Mutating a minibinder against a Thermocladium DUF3006 protein

The target, a DUF3006 domain-containing protein from Thermocladium, or possibly one domain of it: MDMDEEVPYKRLIELVNADPAYSMVEDGIRVEIIFNPPSRGEAMGVGEDEEERPVLRIVGERRGDVVVLREAWVEDAMGERRRMDLSELELWIQSLTNR

The starting binder, 89 residues long: SREEERELLERVMRKIKEVLGEDDKEAIEGLKEIAEEVIKERIKDPEELAKIHERIRRILEKKGIDPDKILLVQFLILMALLMVARMEQ

Structure prediction before any mutation:
């Protein structure tokens, strides 16, 4: 599956600043967007923290003002990963682009 | 517009049904109500967002749904919020 989808870097920054379920990890040009919804207690810093939960990890490469999406994974609490088709992110990508 | 919001809801619910299947009508209806609320109220408060995620989790855990599918449904419903926010610009 060779769909090259681009998302403006500024929109990703806005996303992670606006929604606590999202975080961003950058290492060089590698950008990872992590979706891990907090519980109400975790959002307020007072946890009914259960076991680790799966996360959605969206991996891309920064190219100037955009991030080119390369892959996405669902990772369970044990760290095992299952690949997710980027086509499943079409609506998410659309929400972050100017189209 | 109101029509764009209804189309968004339909797209989100279609994707949710692809993740969960359509057999559990009760769960689907409960998730639709949450998605409608998210789209209608443009929820931005982190505490309220956390409550939304908890409601989704509770509905689906009660039905024995795999945690990774619950994550995907949470993602899809919160994606609706992103789409609604763009409609305001």
């Amino acid at each position: 599956m060779d769909m090259d989808e681009e998302v403006p870097y500024k929109r990703l920054i806005e996303l992670v600043n606006a929604d606590p379920a999202y975080s961003m990890v950058e290492d060089g040009i590698r950008v990872e967007i992590i979706f891990n919804p907090p519980s109400r207690g975790e959002a307020m810093g007072v946890g009914e923290d259960e076991e680790e939960r799966p996360v959605l990890r969206i991996v891309g490469e920064r190219r100037g003002d955009v991030v080119v999406l390369r892959e996405a994974w669902v990772e369970d609490a044990m760290g095992e990963r299952r690949r997710m088709d980027l086509s499943e992110l079409e609506l998410w990508i659309q929400s972050l682009t100017n189209r | 517009s109101r029509e764009e919001e209804r189309e968004l809801l339909e797209r989100v619910m279609r994707k949710i049904k692809e993740v969960l299947g359509e057999d559990d009508k009760e769960a689907i209806e409960g998730l639709k109500e949450i998605a409608e609320e998210v789209i209608k109220e443009r929820i931005k408060d982190p505490e309220e967002l956390a409550k939304i995620h908890e409601r989704i989790r509770r509905i689906l855990e009660k039905k024995g749904i795999d945690p990774d599918k619950i994550l995907l449904v949470q993602f899809l419903i919160l994606m609706a919020l992103l789409m609604v926010a763009r409609m305001e610009q």

The target's site combined a hydrophobic patch (Phe35, Pro37, Pro54, Val55, Leu56) with a helix bearing Leu91, Trp92 and Ser95, bordered by charged residues such as Asp19, Arg40 and Arg82. The binder's fourth helix lay across it, flanked by its first and third. All structures and binding effects here were computed, not measured.

Mutations always refer to the binder, and each candidate was compared with the baseline, the best design up to that point.

1. His53Tyr + Asp68Glu + Leu82Arg had a positive predicted effect. In helix 3, histidine had touched only target Pro37; tyrosine also reached Ala21 and Phe35 and hydrogen-bonded to Asp19. In helix 4, the longer Glu68 kept its salt bridge to target Arg82 and added packing on Pro54, while the binder's new Arg82 paired with target Asp19. Any of these could have helped, and all three entered the baseline.

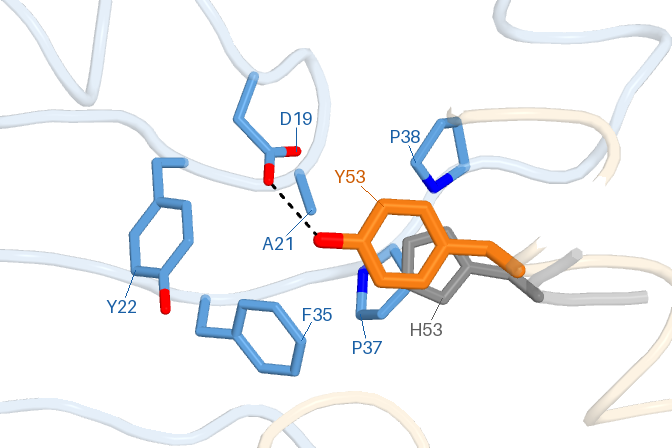
His53Tyr near target Asp19, Ala21, Phe35 and Pro37, with the old side chain gray, the new one orange and target residues blue. Only one of the repeated predictions is pictured each time, with dashes for its possible hydrogen bonds; the text counts only contacts that most of the models share.

2. Arg11Val + Tyr53Trp + Pro67Lys + Leu71Met made the modelled interaction much weaker. Valine in helix 1 gave up the salt bridge to target Glu90, tryptophan lost the Asp19 hydrogen bond, and methionine no longer touched target Pro37 or Pro54. These losses presumably outweighed a new salt bridge from binder Lys67 to target Glu51.

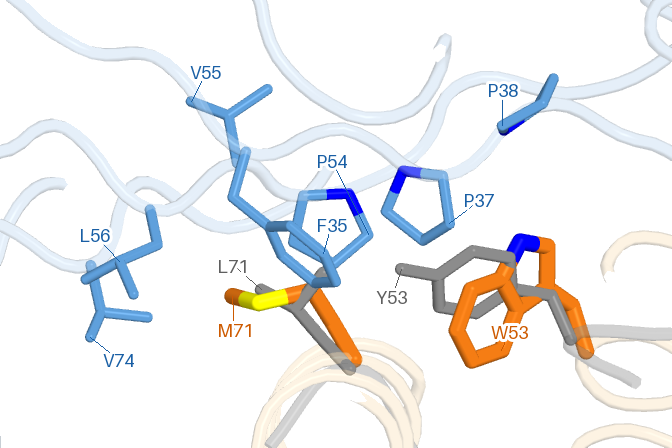
Leu71Met and Tyr53Trp beside target Phe35, Pro37, Pro54 and Leu56.

3. Tyr53His + Glu54Asn + Arg86Tyr left predicted affinity about level, so the baseline stayed. Histidine lost target Asp19 but still packed on Ala21, Phe35 and Pro37. Asparagine, like glutamate, only grazed the target, and binder Tyr86 replaced backbone hydrogen bonds with packing around target Ser95. Unless the other mutations compensated, the hydrogen bond to Asp19 was dispensable.

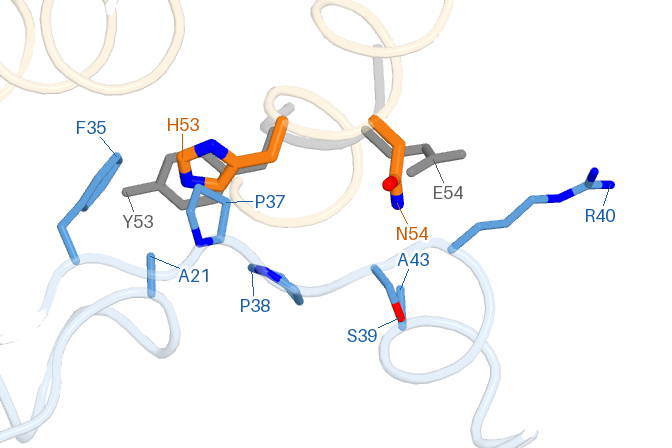
Tyr53His and Glu54Asn near target Phe35, Pro37 and Arg40.

4. Arg11Met + Pro67Thr + Gln74Asn + Met79Arg was computed to be unfavorable. The bridge to target Glu90 disappeared, and the shorter binder Asn74 fell short of Pro37, while Thr67 kept proline's contact with target Pro54. Binder Arg79 hydrogen-bonded to target Ser95 but left Leu91 and put a charge against Trp92. The blame could not be divided.

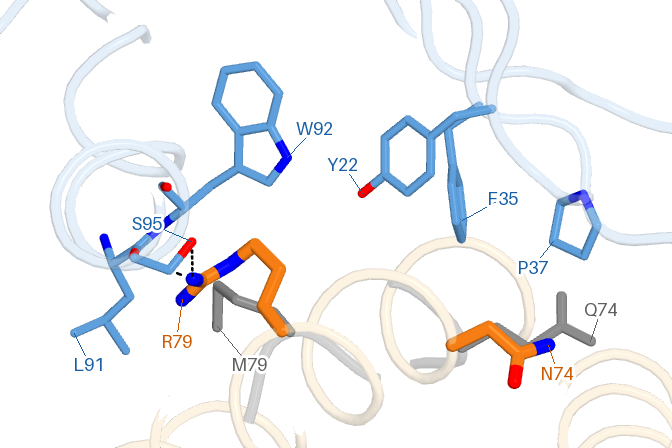
Met79Arg and Gln74Asn with target Phe35, Pro37, Leu91, Trp92 and Ser95.

5. With Gln74Glu alone, predicted affinity was lower. Both side chains packed on target Phe35 and Pro37, so the contacts did not explain the drop. The likely cause was charge: a carboxylate is costly to pull out of water onto a nonpolar surface.

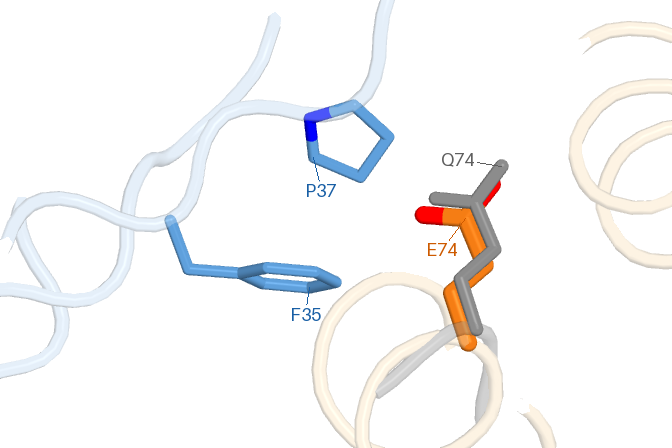
Gln74Glu against target Phe35 and Pro37.

6. Tyr53Arg + Glu68Met + Leu71Ala had a strongly negative predicted effect. The complex could not be modelled reliably, so new contacts were unknown. Binder Leu71 had filled the hydrophobic patch, which alanine is probably too small to do, but the aromatic ring at 53 and the acid at 68 were removed too.

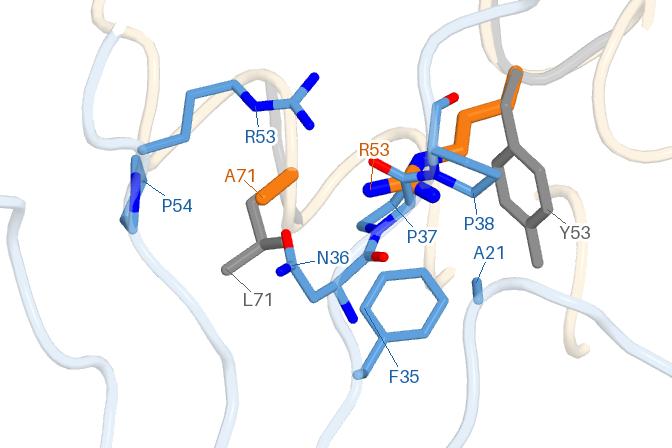
Tyr53Arg and Leu71Ala, laid onto the earlier design's pose, near target Ala21, Phe35, Pro37 and Pro54.

7. Glu54Val was predicted to boost binding and joined the baseline. Glutamate in helix 3 had only brushed target Ser39 and Arg40, forming no salt bridge, whereas valine packed on Arg40. An arginine has a hydrocarbon stem, and a nonpolar neighbor may have suited it better than an unpaired acid.

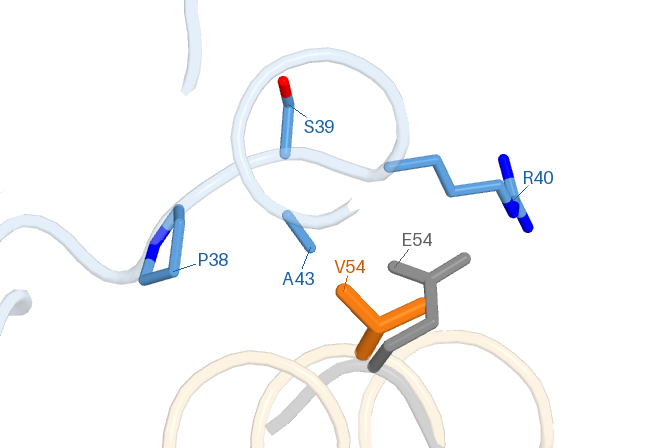
Glu54Val beside target Pro38, Ser39, Arg40 and Ala43.

8. For Tyr53Trp + Arg58Ala + Gln74Asn, predicted affinity was far lower. Tryptophan touched target Pro20 but lost Asp19 and Phe35, suggesting that the larger ring fitted differently. Asparagine again missed target Pro37, while alanine gave up only a marginal contact with Arg40. Poorer coverage of the hydrophobic patch was a plausible cause.

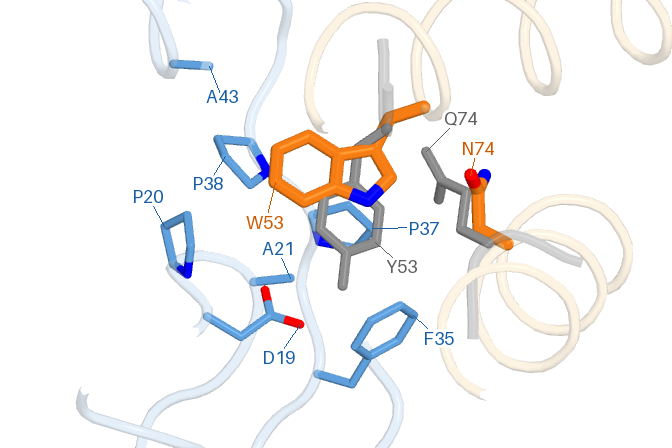
Tyr53Trp and Gln74Asn near target Asp19, Pro20, Phe35 and Pro37.

9. Phe75Leu + Met79Ser + Met83Leu + Glu88Asp made the modelled interaction stronger, and all four were carried forward. In helix 4, Leu75 kept target Phe35, Leu56 and Trp92 but released Leu89; Ser79 kept only Leu91; Leu83 added Leu91; and position 88 still made no lasting contact. Binder Leu76 now also reached target Leu91, and binder Lys15 paired with Glu90. Smaller side chains may have let the helices settle together, though no mutation was tested alone.

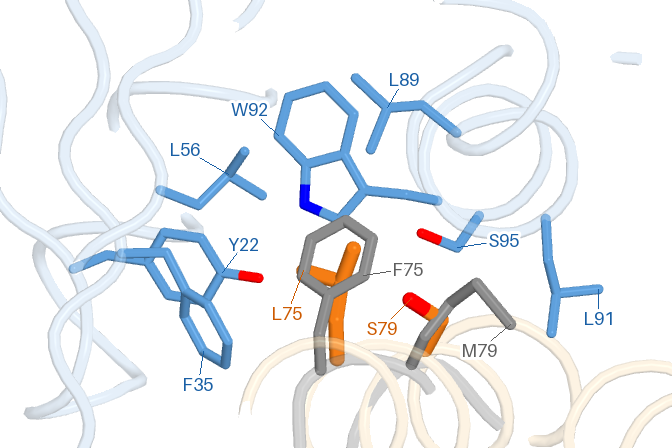
Phe75Leu and Met79Ser facing target Phe35, Leu56, Leu91 and Trp92.

10. Ala50Val was computed to be roughly neutral and was not kept. Valine in helix 3 added target Pro38 to the existing contact with Ala43, but binder Leu49 lost target Pro20, perhaps an even trade.

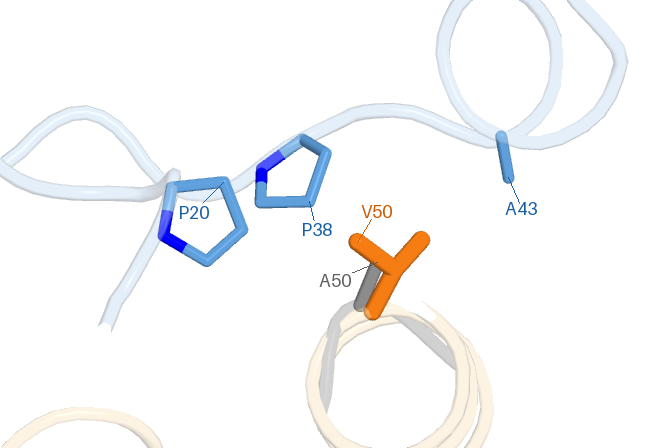
Ala50Val near target Pro20, Pro38 and Ala43.

11. Arg11Met + Leu49Tyr + Tyr53Asn + Leu83Ala was predicted to diminish binding. On the target, methionine lost Glu90, the new tyrosine lost Pro20, asparagine retained only Pro37, and alanine retained only Ser95. Contacts thinned across the site, so the cost may have been shared.

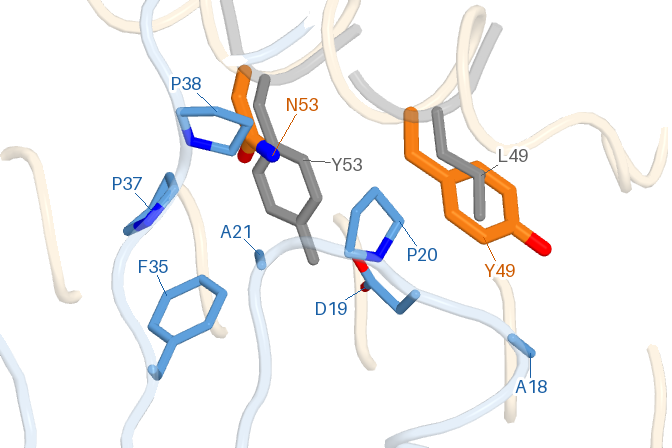
Tyr53Asn and Leu49Tyr beside target Asp19, Pro20, Phe35 and Pro37.

12. Leu71Arg + Gln74Trp + Arg82Ser was computed to be highly unfavorable. Binder Arg71 found hydrogen bonds, including one to target Asn36, but abandoned Phe35, Val55 and Leu56 and approached the like-charged target Arg53. Tryptophan gained no new partners, and serine lost the packing on target Leu15 and the hydrogen bond to Ser95. The new polar contacts were probably poor compensation for the nonpolar packing lost.

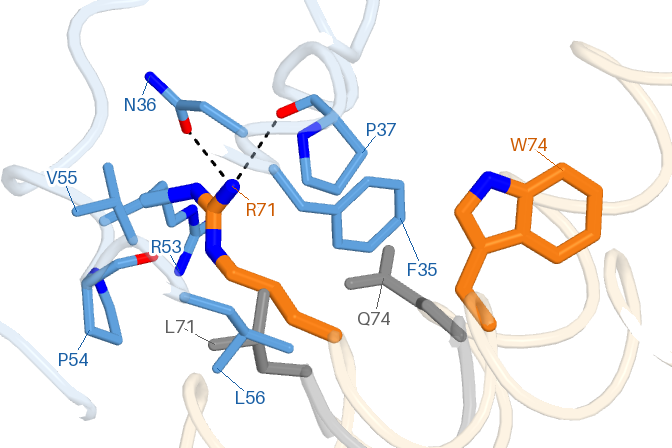
Leu71Arg and Gln74Trp with target Phe35, Asn36, Pro37 and Arg53.

13. Glu4Lys + Lys15Arg + Leu49Lys scarcely moved predicted affinity and was set aside. Binder position 4 stayed clear of the target, and Arg15 lost the lysine's contacts with target Glu90 and Leu91. Binder Lys49 traded target Pro20 for a hydrogen bond to the Ala18 backbone. Either these edge contacts mattered little or the changes cancelled.

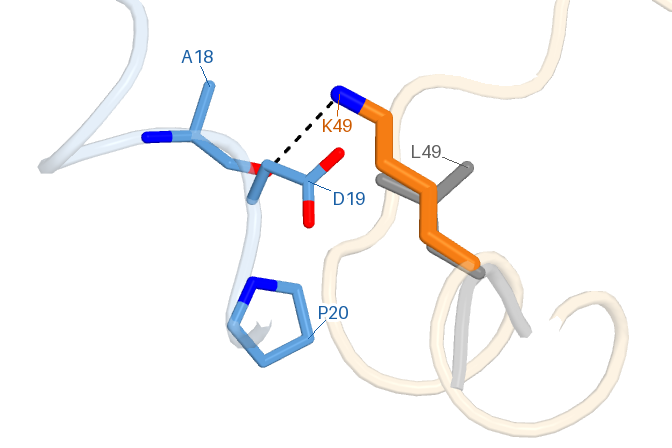
Leu49Lys near target Ala18, Asp19 and Pro20.

14. Glu22Ser had essentially no predicted effect, and the baseline stood. This binder loop position made no persistent contact with the target in either form.

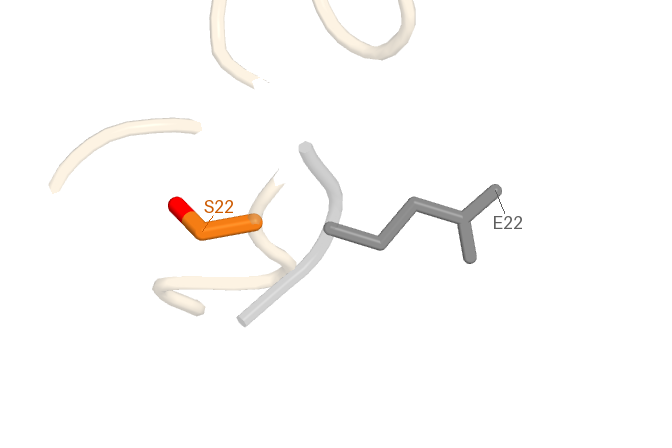
Glu22Ser, with no target residue close enough to draw.

15. After Arg86Ala, the modelled interaction was about as strong as before, and arginine was retained. Near the end of helix 4, it had hydrogen-bonded to the backbone of target Gln94, Thr97 and Arg99; alanine merely grazed Asn98. Such bonds at a chain's end may be worth little, since water can replace them.

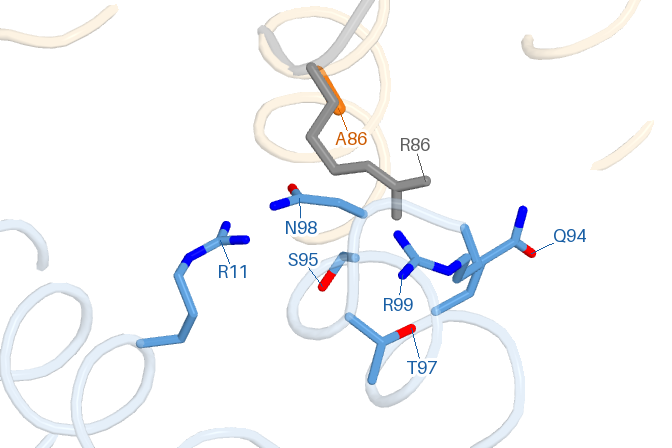
Arg86Ala beside target Gln94, Thr97, Asn98 and Arg99.

16. Tyr53Phe + Leu71Ile + Gln74Leu was predicted to diminish binding sharply, although the first two swaps were conservative. Phenylalanine, lacking the hydroxyl, lost target Asp19, Ala21 and Phe35. Isoleucine exchanged target Pro37 for Val74, leucine kept glutamine's partners, and binder Leu49 lost target Asp19 and Pro20. Shape evidently mattered here as well as hydrophobicity, though the culprit was not isolated.

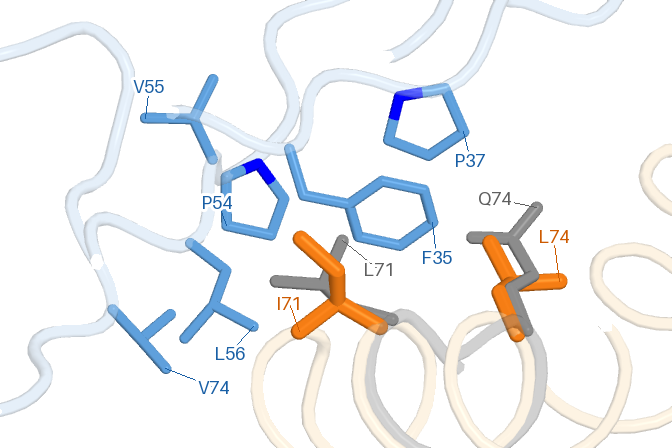
Leu71Ile and Gln74Leu against target Phe35, Pro37, Pro54 and Val74.

17. Glu68Thr left predicted affinity almost unchanged and was not adopted. Threonine kept target Val74 but lost Pro54 and the salt bridge to target Arg82, implying that this bridge contributed little.

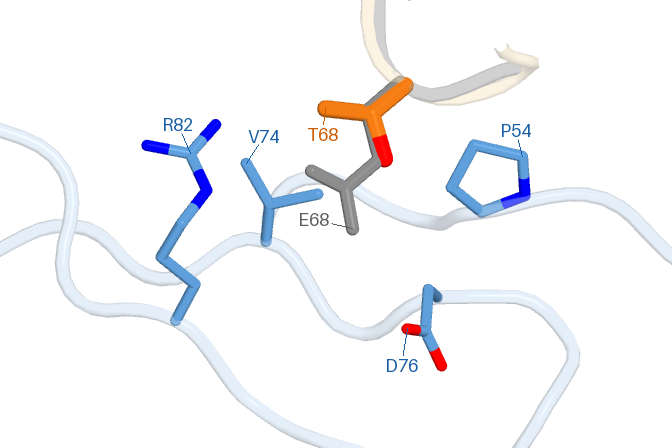
Glu68Thr near target Pro54, Val74, Asp76 and Arg82.

The best design was candidate 9, which included the mutations of candidates 1 and 7. Its interface was modelled with confidence, and its predicted affinity was far higher than the starting binder's.

Its sequence: SREEERELLERVMRKIKEVLGEDDKEAIEGLKEIAEEVIKERIKDPEELAKIYVRIRRILEKKGIDPEKILLVQLLILSALRLVARMDQ

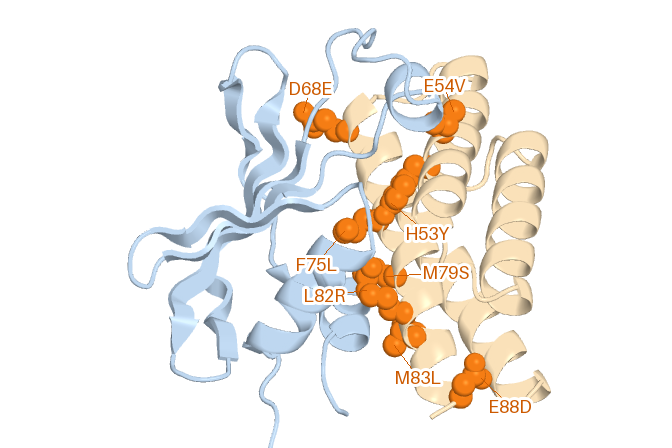
The final complex, with the target pale blue, the binder pale orange and side chains that differ from the start as orange spheres.

The predictions favored a binder that closely covered the target's hydrophobic patch: leucine at binder position 71, neutral glutamine at 74, and tyrosine at 53, where histidine also appeared tolerable. Every candidate that replaced Leu71 fared far worse, as did those with tryptophan, phenylalanine or arginine at 53, though always alongside other mutations. The clearest single lessons were to avoid glutamate at 74 and to prefer valine to glutamate at 54, against target Arg40.

Around the target's Leu91 helix, the predictions favored binder Leu75, Ser79 and Leu83 as a group, with more tentative support for arginines at 11 and 82. Binder positions 22, 50, 68 and 86 tolerated the single swaps tried, so the predictions favored preserving central packing over pursuing salt bridges and hydrogen bonds at the rim.